Nanobody binding to a nickel superoxide dismutase maturation protease

The target is the nickel-type superoxide dismutase maturation protease from Actinomycetes, and the binder is a nanobody of 126 residues.

Target sequence: MGATGDSAAPELRGPLVTVLVTGPSMVPTLRHGDSVLVRTGGRAVRPGDVVVAVFRSRPDLLVVKRAVRPQDGGWWLRGDNDLVADDSRAYGVADVRGRVLVRYWPRPGRMRRRRI

Starting nanobody: EVQLVESGGGLVQPGGSLRLSCAASGRTSRIYIMAWYRQAPGKGRELVAGILNIGITEYADSVKGRFTISRDNAKNTLYLQMNSLRPEDTAVYYCAALVRPLSVFSLSDEEGYQYWGQGTLVTVSS

Modelled complex:
């Protein structure tokens, strides 16, 4: 039995969790240093939602990306930054852990809608 | 550095009301989450309610509908309005603040809060 829990992405405990965005993949929607409020229950994910997820190929990494389409019981995800391809193009299908509701820090703002 | 000072605790009869205040001082411009915790005799410290700088709140199930958290960002003060008090609400109530973003944080993650007050005692007894 291999070790899995110690290298796994953090669990999102609660109905509401805050997550710190790192890296440029969601520019201009979210920038490095933004904090977002994430809901872990509620309605099902839809195409165009900004989500917190874990790629199946990288079970140790929690990411923030935009949901494009359902695939293989999970989701195909894209970053909003066209200059960065560190999303499903590189890592394949992800399992969604929650939906981003709002950026609340440092500057409050809504998630930009985007057709995928 | 942030300092937090609670006030408003006291003795109240069951069914009564009490309002707690927590005054924040120091470098308060970066306080983005504040919370009330409580610790009853012989028990661990537990979340009562939390509030983000944008006004979004979370409550422990045991206090929903009876307690209201609010914050006045201009005065750097956190409040807890406690109505319909019960003997099981007897505890020391603590104010807590988060000023440094964490990679993942739940309002019930006691260890993530960076600043704590010294507490104010609430006793609900006939």

The site on the target combines largely hydrophobic strands, including Leu16 to Leu20, Ser35, Leu37, Tyr104 and Trp105, with a loop running through Pro10 and Arg13. The nanobody meets it with all three binding loops, CDR1, CDR2 and CDR3. Numbering is sequential along each chain and follows no antibody scheme. All structures and binding outcomes here are computed, not measured.

1. The first round combines I56V in CDR2 with S103R and V104N in CDR3. Ile56 rests on target Leu37, Ser103 shares a backbone hydrogen bond with target Leu20, and Val104 lies against target Pro10 and Leu12. Introduce these edits and what you get is a large decline in predicted binding. The variant cannot be placed reliably on the target, so no contacts explain the loss. The start remains the best design so far.

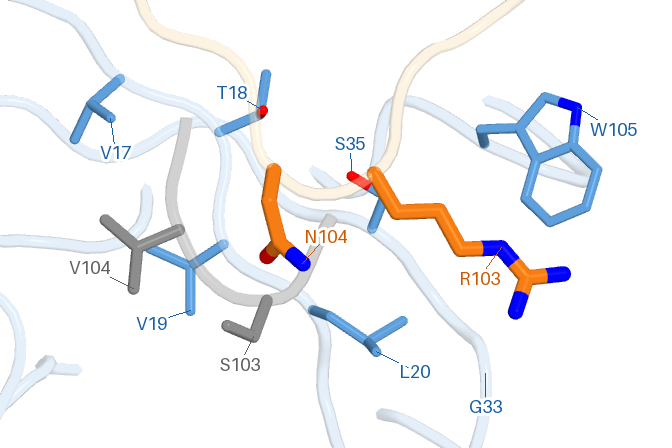
V104N and S103R near target Thr18, Val19 and Leu20, with old side chains gray, new ones orange and target residues blue. In every panel, a dashed line is a polar contact in that particular model; the text follows the consensus of the predictions, so the two can differ.

2. N53I changes a CDR2 asparagine that only grazes target Tyr104 and Trp105. The variant is predicted to bind about as well as the start. Ile53 is just as peripheral, and although binder Tyr32 gains hydrogen bonds to target Thr18 and Tyr104, they bring no evident benefit. The edit is not kept.

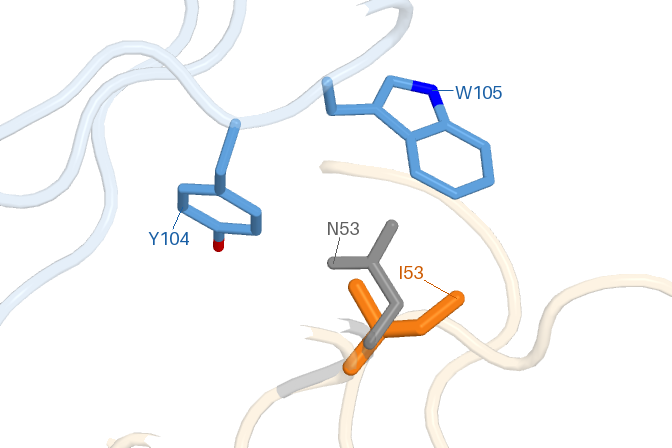
N53I beside target Tyr104 and Trp105.

3. S103P replaces the serine whose backbone pairs with target Leu20. The modelled outcome is an improvement in engagement of the target. Pro103 keeps the same hydrogen bond, so the contacts do not explain the gain. Proline restricts backbone rotation and may hold CDR3 in a shape suited to pairing with the strand. This becomes the best design so far.

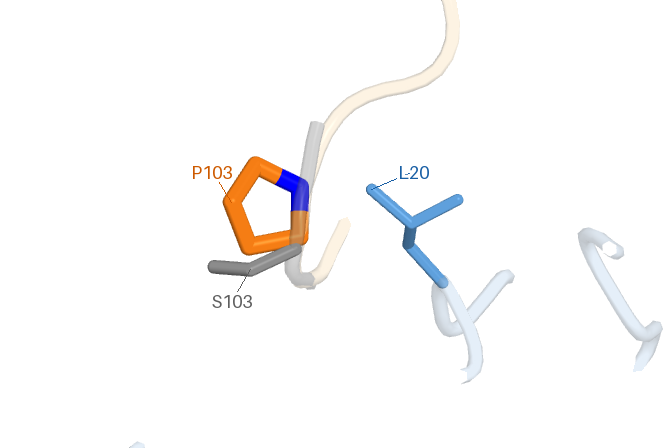
S103P beside target Leu20.

4. Next come N53G, I54L and D109R. In the best design so far, Asn53 hydrogen-bonds to the backbone of target Tyr104, Ile54 sits against target Val102, Tyr104 and Pro108, and Asp109 brushes target Arg13. With these edits, predicted binding suffers. Gly53 loses the hydrogen bond, Leu54 loses contact with target Tyr104, and Arg109 brings a positive charge near target Arg13. Any of these could contribute, and none is kept.

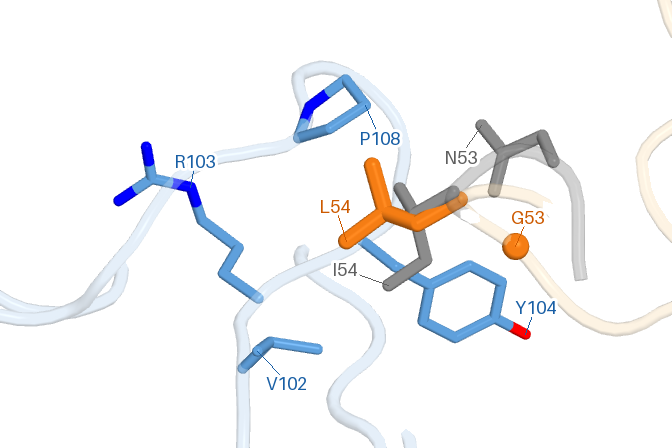
I54L and N53G near target Val102, Tyr104 and Pro108.

5. P101H alters a CDR3 proline that leans on target Leu20. Introduce it and what you get is no real shift in computed binding. His101 hydrogen-bonds to target Ser35 and Trp105 and lies against the tryptophan. Polar groups must shed water to form such bonds, which may cancel the benefit. Pro101 stays.

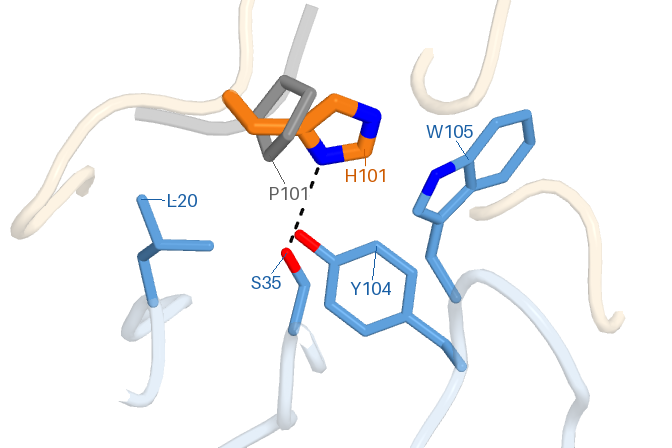
P101H among target Leu20, Ser35, Tyr104 and Trp105.

6. This round joins I56L, P101L and S106R. Ile56 contacts target Leu37, Pro101 contacts target Leu20, and Ser106 hydrogen-bonds to the backbone of target Arg13. The variant is expected to bind worse. Leu56 keeps its partner and Leu101 reaches more of the site, but Arg106 gives up the hydrogen bond and presses against target Arg13. Charge repulsion is a plausible cause, though it is not tested alone. All three edits are dropped.

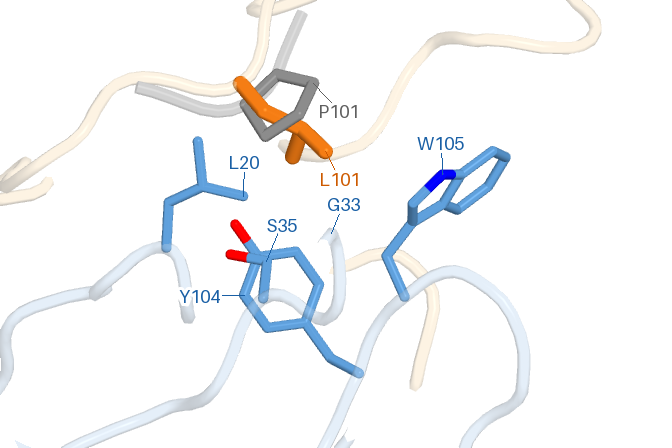
P101L among target Leu20, Ser35, Tyr104 and Trp105.

7. Y32I in CDR1 accompanies P101R and L102R. Tyr32 lies against target Tyr104 and Trp105, while Pro101 rests on target Leu20 and Leu102 only skims it. The predicted outcome is an improvement. Ile32 retains contact with target Tyr104, and Arg101 lies on target Trp105 while hydrogen-bonding to target Ser35 and the Gly33 backbone. Arg102 stays at the margin. The new bonds may help, but no single edit can take the credit. All three enter the best design so far.

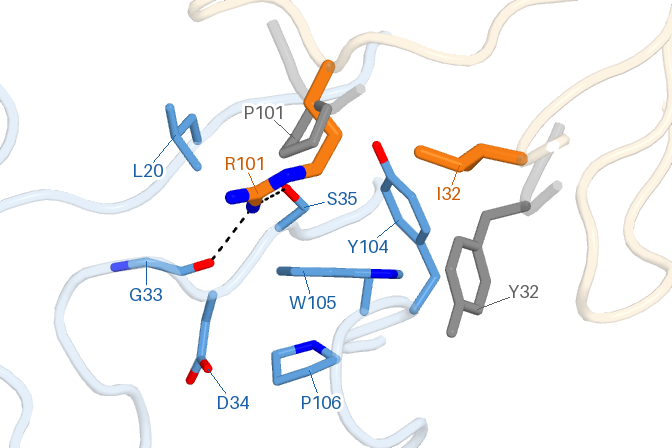
P101R and Y32I near target Gly33, Ser35, Tyr104 and Trp105.

8. N53L is paired with R101N. Asn53 now lightly touches target Tyr104 and Trp105, and Arg101 engages target Gly33, Ser35 and Trp105. With this pair, modelled binding suffers greatly. Leu53 finds no stable contact. The shorter Asn101 still meets target Trp105 but trades the arginine's hydrogen bonds for bonding to target Tyr104. That may be a poor exchange, although Leu53 could share the blame. Neither edit is kept.

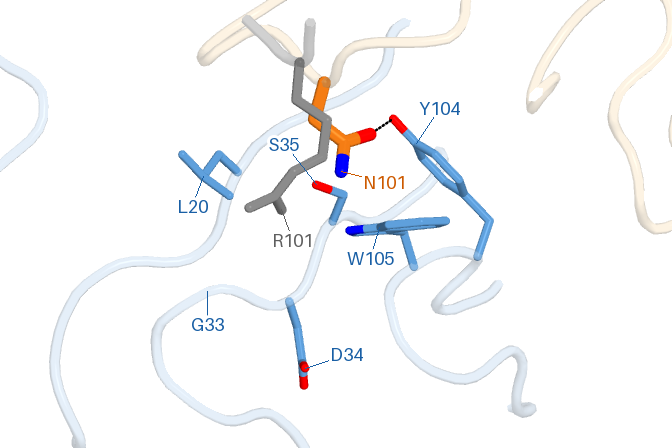
R101N near target Gly33, Ser35, Tyr104 and Trp105.

9. E58V replaces a CDR2 glutamate lying against target Pro15 and Leu16. Introduce it and predicted binding stays about where it is. Val58 touches the same residues, and binder Leu107 gains a backbone hydrogen bond with target Leu16. The charge at position 58 therefore seems dispensable, but with no gain from the edit, Glu58 stays.

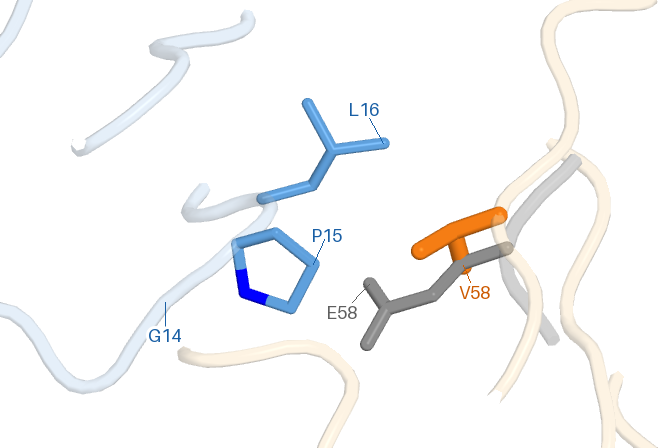
E58V beside target Gly14, Pro15 and Leu16.

10. F105I changes a CDR3 phenylalanine whose backbone hydrogen-bonds to target Thr18. The variant is predicted to bind far worse. Ile105 keeps that bonding, and binder Leu107 even gains a backbone bond with target Leu16, so the contacts leave the loss unexplained. Perhaps the aromatic ring supports the loop's shape in a way that isoleucine cannot. Phe105 is retained.

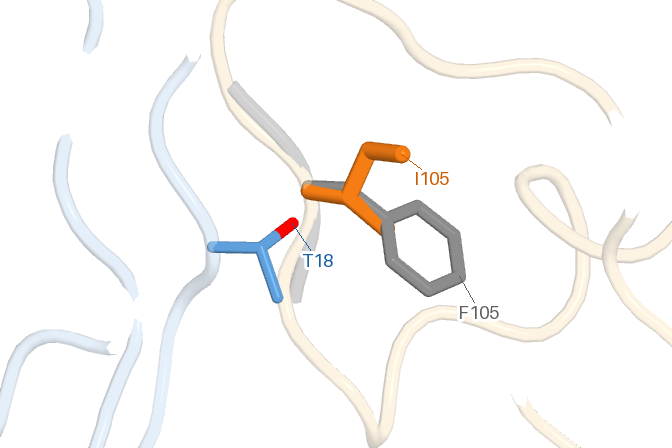
F105I beside target Thr18.

11. I32Y comes with L107W. Ile32 contacts target Tyr104, and Leu107 just reaches target Leu16. The computed outcome is essentially no change in engagement. Tyr32 adds contact with target Trp105 and Trp107 settles on target Thr18 and Leu37, while binder Phe105 loses part of its hydrogen bonding to Thr18. Gains and losses may offset each other, and the pair is not carried forward.

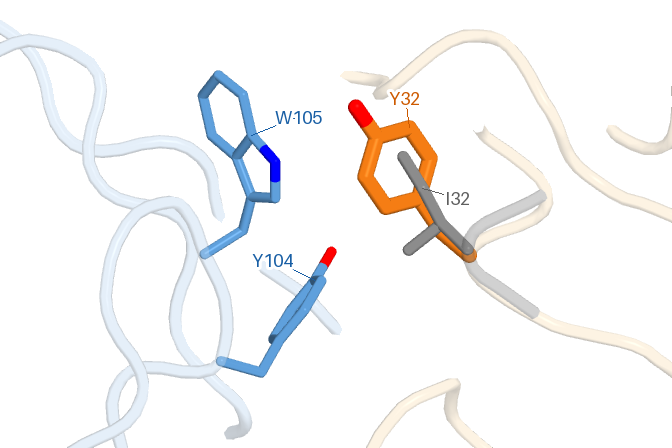
I32Y beside target Tyr104 and Trp105.

12. V104Q and F105T make two neighbouring CDR3 residues polar. Val104 rests on target Pro10, and Phe105 pairs with target Thr18. Here predicted binding suffers heavily. Gln104 reaches target Pro10, Leu12 and Leu62, Thr105 keeps the backbone bonding, and binder Leu107 settles against target Leu16. Given round 10, losing the phenylalanine ring is a likely cause, despite the wider contact. Both edits are discarded.

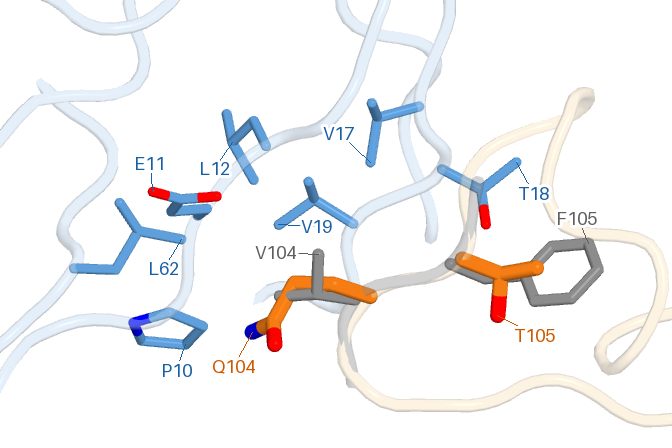
V104Q and F105T near target Pro10, Leu12, Thr18 and Leu62.

13. L52M in CDR2 is combined with S106Q. Leu52 sits against target Leu37 and Tyr104, while Ser106 touches target Arg13 and hydrogen-bonds to its backbone. Introduce both and what you get is a decline in expected binding. These contacts all persist, and Gln106 adds target Val17, so they offer no clear explanation. Longer, more flexible side chains may cost more to hold in place. Neither is kept.

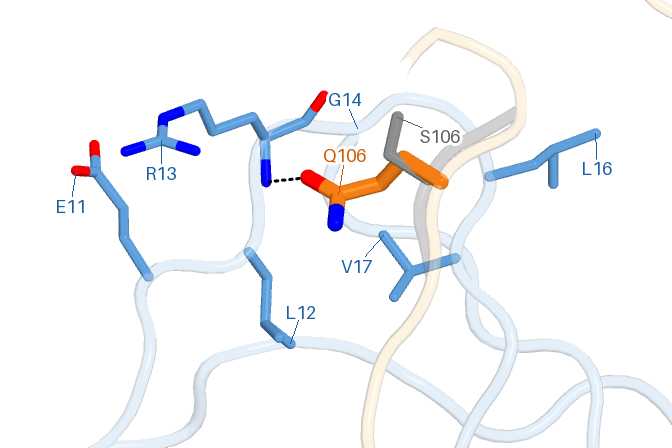
S106Q near target Leu12, Arg13 and Val17.

14. I54M is tried with V104Y. Ile54 fits against target Val102, Tyr104 and Pro108, and binder Val104 against target Pro10. The variant binds worse in the prediction. Both new residues keep the same partners, which leaves the cause open. One inference is that compact, branched side chains fit these surfaces better. The best design so far is unchanged.

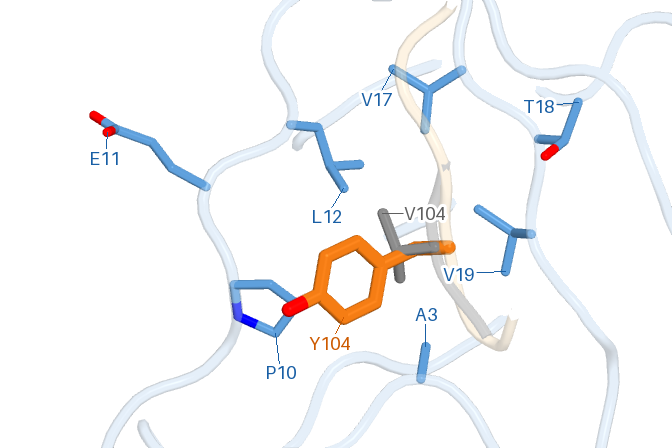
V104Y near target Pro10, Leu12 and Val19.

15. L52P and R101Y come together. Leu52 contacts target Leu37 and Tyr104, and Arg101 engages target Gly33, Ser35 and Trp105. The modelled outcome is a large loss. Pro52 keeps its partners. Tyr101 meets target Leu20 and bonds to Ser35 but loses Gly33 and Trp105, and binder Val104 comes away from target Pro10. Proline may strain CDR2, or tyrosine may displace CDR3. Both edits are dropped.

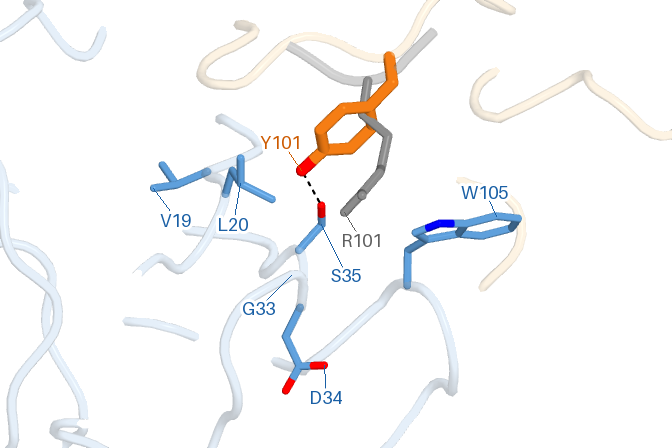
R101Y near target Leu20, Gly33, Ser35 and Trp105.

16. I32L is paired with R101P. Ile32 touches target Tyr104, while Arg101 bonds to target Gly33 and Ser35 and lies on Trp105. With these edits, predicted binding improves. Leu32 reaches both target Tyr104 and Trp105, whereas Pro101 only grazes target Leu20, Ser35 and Trp105. The arginine's hydrogen bonds thus appear dispensable, perhaps because leucine covers the aromatic pair well or proline stiffens the loop. This becomes the best design so far.

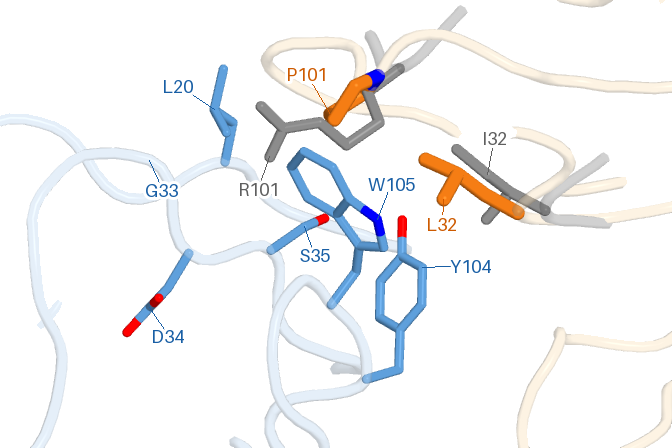
R101P and I32L near target Leu20, Ser35, Tyr104 and Trp105.

17. R102F replaces an arginine that makes only glancing contact with target Val19 and Leu20. Introduce it and what you get is a decline in computed binding. Phe102 is equally marginal, so contacts do not account for the result. A position that probably faces water may suit a charged side chain better than an aromatic one. Arg102 stays.

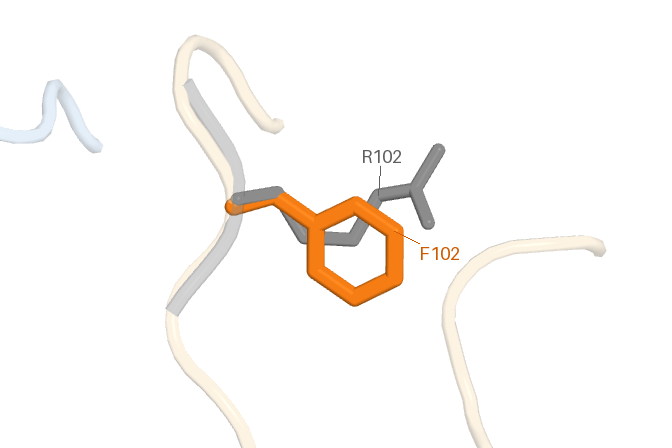
R102F, with no target residue close enough to be drawn.

The best design overall comes from round 16. It differs from the start by Y32L, L102R and S103P and is predicted to bind far better.

Final nanobody: EVQLVESGGGLVQPGGSLRLSCAASGRTSRILIMAWYRQAPGKGRELVAGILNIGITEYADSVKGRFTISRDNAKNTLYLQMNSLRPEDTAVYYCAALVRPRPVFSLSDEEGYQYWGQGTLVTVSS

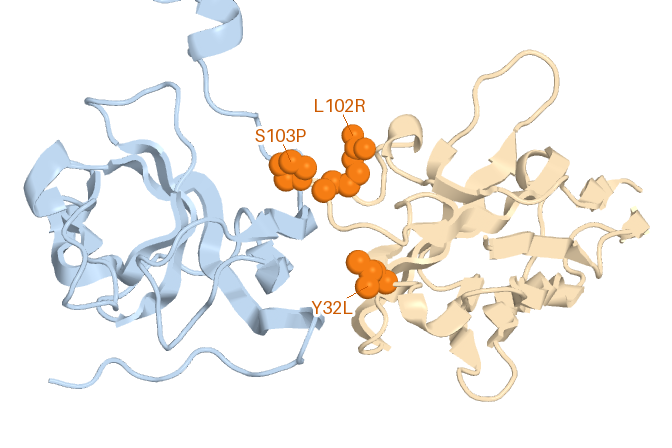
The whole final complex, with the target pale blue, the binder pale orange and the side chains that differ from the start as orange spheres.

The predictions favor a binder that covers the target's hydrophobic patch with medium-sized aliphatic side chains. Binder Leu32 lies on target Tyr104 and Trp105, Leu52 on target Leu37 and Tyr104, Ile54 on target Val102, Tyr104 and Pro108, and Ile56 on target Leu37. They also favor a CDR3 that pairs its backbone with the target strand at Thr18 and Leu20. In that loop, single edits support proline over serine at 103, arginine over phenylalanine at 102 and, most strongly, phenylalanine over isoleucine at 105. Combined edits suggest keeping a compact valine at 104 against target Pro10 and a small serine at 106 to bond with the backbone of target Arg13.

Binder positions 53, 58 and 101 each tolerate at least one substitution. The predictions argue against removing the ring at binder position 105 and, less certainly, against positive charge near target Arg13, proline at binder position 52, or methionine at 52 or 54. Extra contacts alone are a poor guide to predicted binding at this site, where the fit of the side chains and the shape of CDR3 seem to matter more.